# A helical minibinder against the toxin CcdB

The starting design was a 64-residue minibinder that lay with its third helix across the toxin CcdB from Methylococcus, while its fourth helix made further contacts alongside.

Target sequence: MAQFDVYPNPHAGQKHIIPFLLDVQSDLLGALNTTVVVPFYDPAAVSISPIRGLMPVFEVQGQSYVMVSTELAGVPRKRLPPGVANLGVHRSIIMAALDIILTGF

Starting binder sequence: MSIDEFLKKFNFSKKDKKLLKKAYHKGKKAFKKDGDKELFREAKLLMLNIALSNGYSIKEIRRS

Modelled complex:
């Protein structure tokens, strides 16, 4: 498991609205049983107005999704299926969005 | 919010408190010395991971 891996959402009830989860936990902390994920919302399934900088848009498997940084969640690593992509090339954009959330610390 | 304020706000184990203090101070020191945000970002993500794992919501974590 690597930082910025993209996972299919294992929650069947959410999957049609939130198809993917982005793992944002550092690899240096990979010994933890849990990780922090950010939901990727399908803009075709739900009306969402991305906030510039906070909610960047990324392509996964040929379609665009909205990274909703305000909905960070902790998930057990064992519940995540195999990853389908890695967004490490977009690290700067992802971390800039997360910095907005992390400023309160 | 300082690390001490964060640790006061939430109920963490002694082991988690020690880990979080160490990571936070190391990250803050590197940021102040060199402007390098990476360790500080990692410490803040660890704080978030542990708080979320203890059942706190992102809204609770972000509120002062």
């Amino acid at each position: 498991m690597a930082q910025f891996d993209v996972y299919p959402n294992p929650h069947a009830g959410q999957k049609h609205i939130i198809p993917f989860l982005l793992d944002v936990q550092s690899d240096l902390l990979g010994a933890l049983n849990t990780t922090v994920v950010v939901p990727f919302y399908d803009p075709a399934a739900v009306s969402i107005s991305p906030i510039r900088g906070l909610m960047p848009v990324f392509e996964v498997q040929g379609q665009s999704y909205v990274m909703v940084s305000t909905e960070l969640a902790g998930v057990p690593r064992k519940r995540l299926p195999p990853g389908v992509a890695n967004l490490g090339v977009h690290r700067s954009i992802i971390m800039a969005a997360l910095d907005i959330i992390l400023t309160g610390f | 919010m300082s690390i001490d304020e964060f640790l006061k706000k939430f109920n963490f184990s002694k082991k988690d408190k020690k880990l979080l203090k160490k990571a936070y101070h190391k990250g803050k020191k590197a940021f102040k010395k060199d402007g390098d945000k990476e360790l500080f970002r990692e410490a803040k993500l660890l704080m978030l991971n542990i708080a979320l794992s203890n059942g706190y919501s992102i809204k609770e974590i972000r509120r002062s």

At the beginning of helix 3, the binder's Glu38 and Arg41 formed salt bridges with the target's Arg91 and Asp99, respectively. Farther along, binder Leu45 rested against target Val24 and Leu102, binder Asn49 hydrogen-bonded to target Gln25 and Thr34, and binder Leu52 covered target Val36, Ala73 and Gly74. Side chains from both helices gathered around the target's terminal residue, Phe105.

All structures and effects on binding described here are a computational model's plausible estimates, and none was measured. Each round was compared with the baseline, the best design up to that point.

## 1. Isoleucine 58 to leucine

Changing isoleucine 58 to leucine, in helix 4, left predicted affinity about the same. The isoleucine had touched the target's Leu72, and the leucine reached Thr70 and Ile101 as well. The site appeared to accept either hydrophobic isomer, with no evident benefit from the wider contact. The baseline kept Ile58.

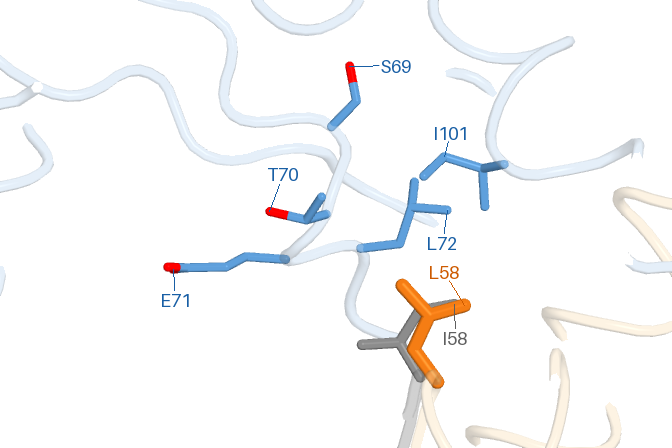
Isoleucine 58 to leucine, with the old side chain in gray, the new one in orange and target residues, including Thr70, Leu72 and Ile101, in blue. In every panel, a dashed line is a polar contact in that particular model; some don't hold up in repeat predictions, and the text doesn't count them.

## 2. Leucine 45 to asparagine

Mutating leucine 45 to asparagine, midway along helix 3, sharply decreased predicted affinity. The leucine had nestled against the target's Val24 and Leu102, whereas the variant could not be placed reliably on the target. A shorter, polar side chain probably suited this patch poorly, since an amide gives up water on burial and needs hydrogen bonds in return.

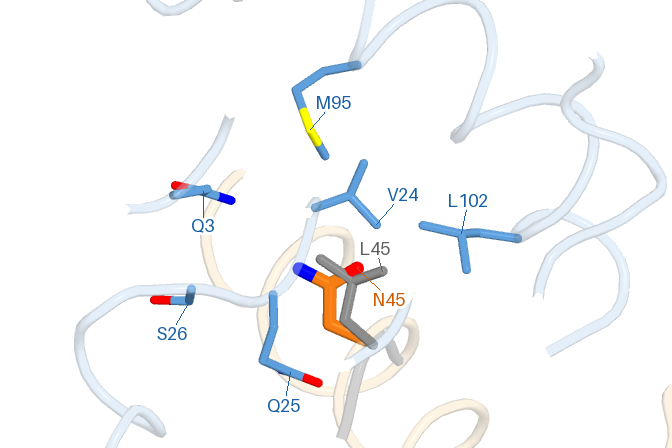
Leucine 45 to asparagine, superimposed on the baseline's pose near target Val24 and Leu102.

## 3. Lysine 44 to proline

The mutation of lysine 44 to proline was predicted to destabilize the complex severely. Lys44 had lain along the target's Leu102 and Phe105, and no dependable arrangement emerged for the variant. Proline lacks both lysine's long aliphatic stem and a backbone amide hydrogen, so it may have removed packing and distorted helix 3 at once.

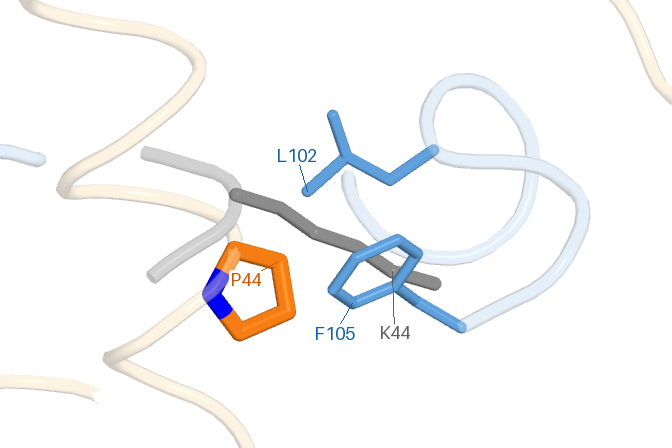
Lysine 44 to proline, beside target Leu102 and Phe105.

## 4. Leucine 45 to glutamine and arginine 62 to tyrosine

This round combined leucine 45 to glutamine with arginine 62 to tyrosine, and predicted affinity fell steeply. In the baseline, Leu45 met the target's Val24 and Leu102, while Arg62, in helix 4, met its Ile101. The variant's position was too uncertain to assign contacts. A polar amide at position 45 was a likely cause, as in round 2, but the two mutations were not separated.

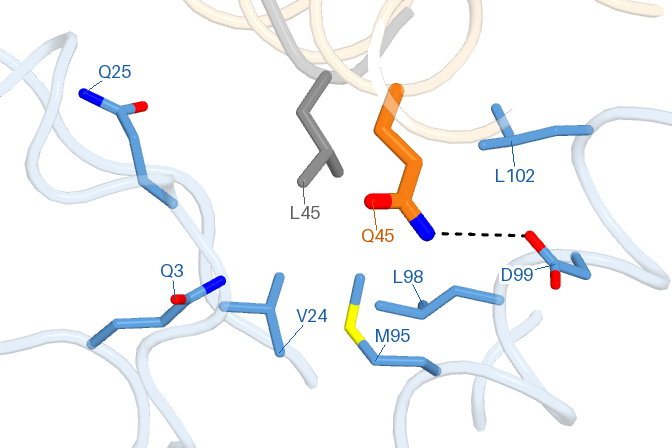
Leucine 45 to glutamine, among target residues including Val24, Met95 and Leu102.

## 5. Leucine 52 to tyrosine

A large decrease in predicted affinity followed the change of leucine 52 to tyrosine, late in helix 3. The leucine had covered Val36, Ala73 and Gly74 on the target's strands, and the tyrosine variant found no convincing placement. Either the ring's bulk or its hydroxyl could have been responsible. The starting design remained the baseline.

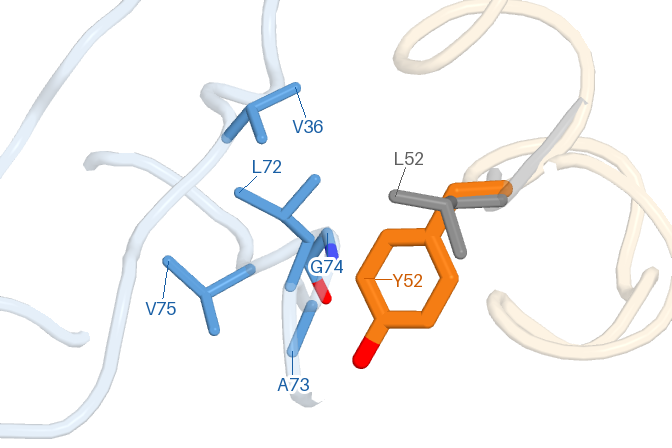
Leucine 52 to tyrosine, overlaid on the baseline's pose near target Val36, Ala73 and Gly74.

## 6. Leucine 52 to phenylalanine and isoleucine 61 to valine

Together, leucine 52 to phenylalanine and isoleucine 61 to valine increased predicted affinity. Phe52 kept the contacts with target Val36, Ala73 and Gly74 and extended to Leu72. Val61, in helix 4, still touched target Phe105. Among other shifts, binder Glu42 gained a hydrogen bond to target Gln3, and binder Ser53 lost one to target Thr34.

The ring's broader coverage was a plausible source of the gain, although this round alone could not assign credit. Since an aromatic ring fitted here, tyrosine's difficulty probably lay in its hydroxyl. Both mutations entered the baseline.

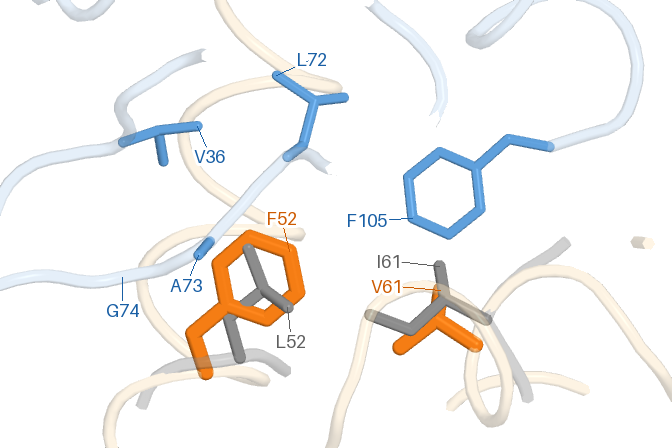
Leucine 52 to phenylalanine and isoleucine 61 to valine, with target Val36, Leu72, Ala73, Gly74 and Phe105.

## 7. Leucine 45 to threonine and leucine 46 to methionine

Pairing leucine 45 to threonine with leucine 46 to methionine was predicted to destabilize the complex. Met46 preserved the leucine's contacts with target Leu29 and Leu32, but Thr45 only grazed the target surface around Val24 and Leu102. Looser packing by the small, polar threonine seemed the likelier cause, though it was not tested alone. Binder Ser53 recovered its hydrogen bond without making up the loss, and neither mutation was kept.

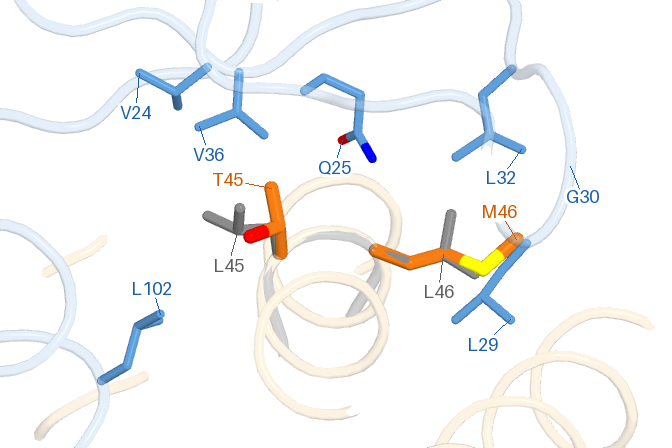
Leucine 45 to threonine and leucine 46 to methionine, near target Val24, Leu29, Leu32 and Leu102.

## 8. Asparagine 49 to alanine

Predicted affinity decreased greatly on changing asparagine 49 to alanine. From helix 3, the asparagine had hydrogen-bonded to the target's Gln25 and Thr34, including the Thr34 backbone, while fitting against Leu32, Thr35 and Val36. Alanine retained only the Val36 contact, and binder Leu45 also lost touch with target Val24. The amide apparently served as a polar anchor that a methyl group could not replace.

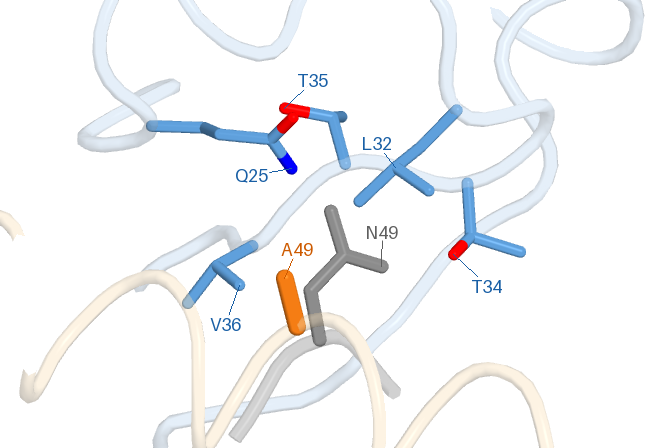
Asparagine 49 to alanine, with target Gln25, Leu32, Thr34, Thr35 and Val36.

## 9. Lysine 26 to phenylalanine and alanine 43 to serine

Mutating lysine 26 to phenylalanine in helix 2 and alanine 43 to serine in helix 3 lowered predicted affinity. Lys26 had leaned on the target's Leu29, and Ala43 had brushed it. Neither replacement made a lasting target contact, and binder Leu39 also parted from that leucine. Uncovering target Leu29 may have outweighed new contacts elsewhere, including those of helix 4 with target Ile101 and Gly104. Each mutation's share was unresolved, and both were dropped.

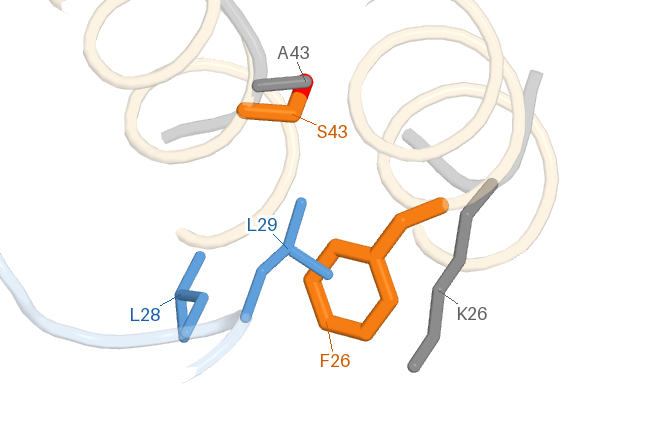
Lysine 26 to phenylalanine and alanine 43 to serine, with target Leu28 and Leu29.

## 10. Lysine 44 to tryptophan

Changing lysine 44 to tryptophan was predicted to destabilize the complex strongly. Tryptophan touched the same target residues as lysine, Leu102 and Phe105, so the local contacts did not explain the result. The bulky ring may have shifted the binder: amid several gains and losses, its Leu39 left target Leu29 and its Arg62 left target Ile101. Lysine stayed in the baseline.

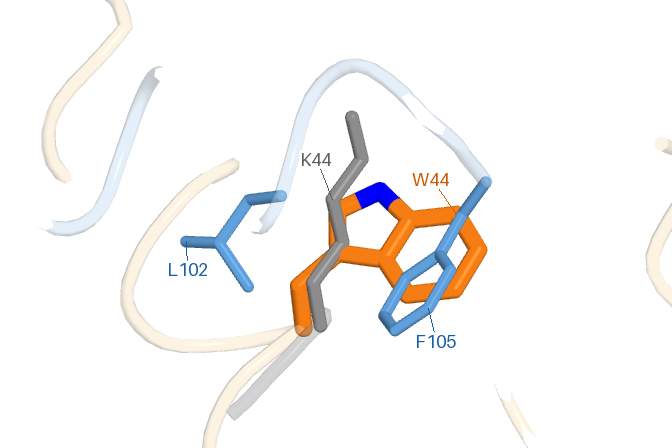
Lysine 44 to tryptophan, beside target Leu102 and Phe105.

## 11. Isoleucine 50 to phenylalanine

The mutation of isoleucine 50 to phenylalanine, in helix 3, was predicted to stabilize the complex. Isoleucine had scarcely reached the target's Leu32, whereas the longer ring settled against it, plausibly burying more nonpolar surface. Binder Met1 also gained a backbone hydrogen bond with target Gly104, and binder Ser53 regained its bond to target Thr34, although the binder's Leu39 and Glu42 lost contacts. Phe50 was carried forward.

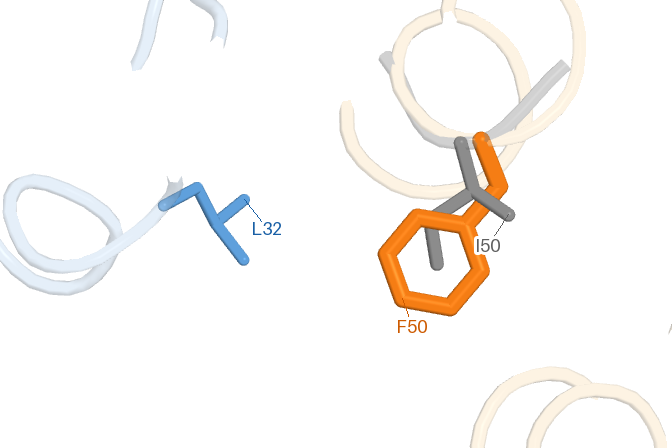
Isoleucine 50 to phenylalanine, next to target Leu32.

## 12. Leucine 45 to glycine

Mutating leucine 45 to glycine caused a large drop in predicted affinity. In this baseline the leucine rested on target Val24, and without it the binder had no well-defined position. Glycine removes the side chain and also favors a helix poorly. Every replacement tried here had reduced hydrophobic bulk, which suggested that the target needed this space filled.

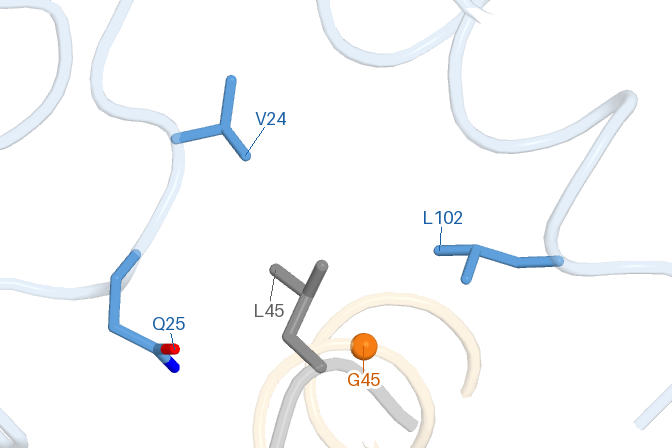
Leucine 45 to glycine, superimposed on the baseline's pose with target Val24, Gln25 and Leu102.

## 13. Tyrosine 24 to aspartate

Predicted affinity increased with the change of the binder's tyrosine 24 to aspartate, in helix 2. The tyrosine had made only glancing contact with target Phe105, and the aspartate had no persistent partner on the target. Elsewhere, binder Phe40 and Arg41 gained contacts with target Thr103 and Leu102, respectively, while binder Met1 and Lys44 lost hydrogen bonds to the target backbone. The contacts offered no direct explanation, though the fit around the target's C-terminus may have adjusted. Asp24 joined the baseline.

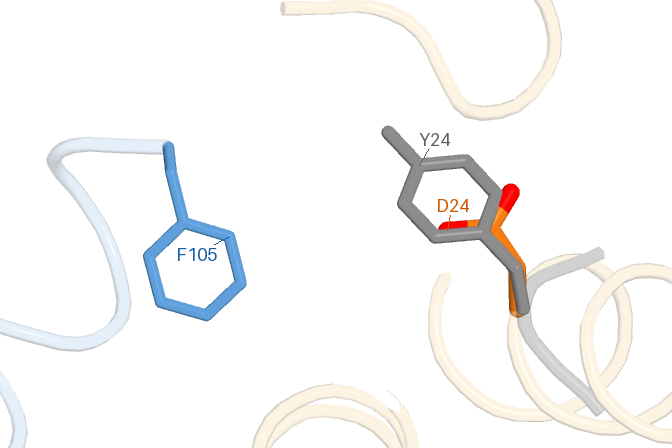
Tyrosine 24 to aspartate, shown with target Phe105.

## 14. Arginine 41 to valine

Changing arginine 41 to valine, in helix 3, greatly decreased predicted affinity. The arginine had formed a salt bridge with target Asp99 and lain against Met95 and Leu102. Valine still touched Met95 and Asp99 but could not pair with the charge. Losing that pairing and the arginine's reach probably cost more than was saved by removing a positive charge near target Arg91. A new salt bridge from binder Glu42 to that residue did not compensate, and Arg41 was retained.

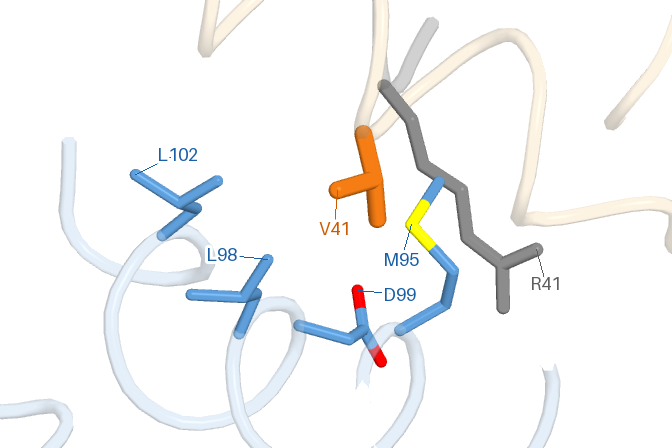
Arginine 41 to valine, with target Met95, Leu98, Asp99 and Leu102.

## 15. Glutamate 38 to aspartate

The mutation of glutamate 38 to aspartate made no appreciable difference to predicted affinity. Both acids formed a salt bridge with the target's Arg91, suggesting that this end of helix 3 tolerated a shorter side chain of the same charge. The baseline kept Glu38.

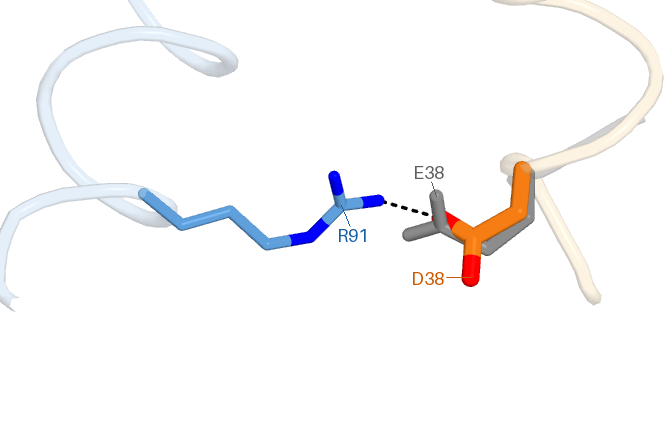
Glutamate 38 to aspartate, beside target Arg91.

## 16. Phenylalanine 52 to tyrosine

Mutating phenylalanine 52 to tyrosine was predicted to destabilize the complex severely. Phenylalanine had covered target Val36, Leu72, Ala73 and Gly74, but the variant gave no trustworthy binding geometry. The only difference was a hydroxyl, which strengthened the inference from rounds 5 and 6 that this patch lacked either the room or a hydrogen-bond partner for it.

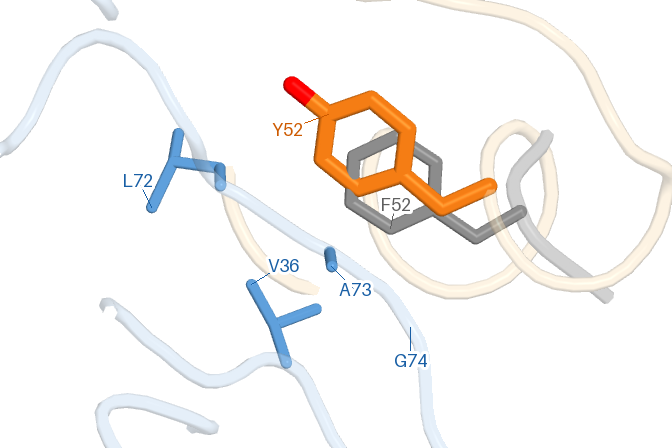
Phenylalanine 52 to tyrosine, with target Val36, Leu72, Ala73 and Gly74.

## 17. Phenylalanine 52 to leucine

Returning phenylalanine 52 to leucine sharply reduced predicted affinity. Leucine still met target Val36, Ala73 and Gly74 but fell short of Leu72, which also lost its contact with binder Ile58. Because Val61 stayed in place, this round isolated the value of the ring in the current baseline and supported Phe52 as the source of the gain in round 6. Phenylalanine was retained.

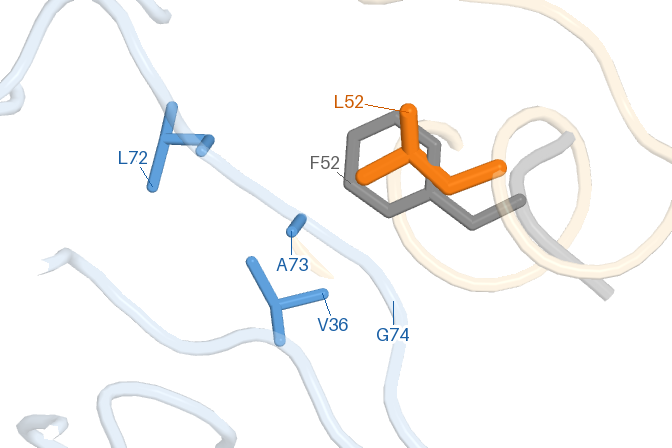
Phenylalanine 52 to leucine, near target Val36, Leu72, Ala73 and Gly74.

## The resulting design

The best design was the baseline set in round 13, whose predicted affinity was far above that of the start. It carried tyrosine 24 to aspartate, isoleucine 50 to phenylalanine, leucine 52 to phenylalanine and isoleucine 61 to valine, and its interface was modelled with confidence.

Final binder sequence: MSIDEFLKKFNFSKKDKKLLKKADHKGKKAFKKDGDKELFREAKLLMLNFAFSNGYSIKEVRRS

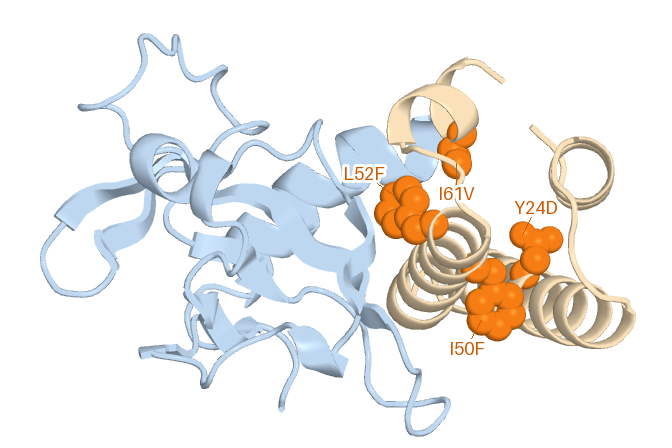
The whole final complex, with the target in pale blue, the binder in pale orange and the side chains that differ from the start as orange spheres.

## What CcdB wants from a binder

The predictions favored an intact helix 3 with closely fitted hydrophobic side chains: leucine at position 45 against target Val24 and Leu102, and phenylalanine at 52 across target Val36 and Leu72 to Gly74. They also favored specific polar partners, with Asn49 hydrogen-bonding to target Gln25 and Thr34 and Arg41 pairing with target Asp99. Lysine was the best residue tried at 44, alongside target Leu102 and Phe105.

There was more freedom at binder position 38, where either acid paired with target Arg91, and at 58, where isoleucine and leucine served equally. Phe50 and Asp24 each raised predicted affinity, but for less certain reasons: the contact of Phe50 with target Leu32 did not persist in the final model, and Asp24 seemed to act indirectly.

The predictions argued against small or polar residues at 45, proline or tryptophan at 44, and tyrosine or a return to leucine at 52. Uncovering target Leu29 also appeared costly. Small nonpolar side chains at 41 and 49 were strongly disfavored, probably because the target offered a charge and hydrogen bonds there that they could not match.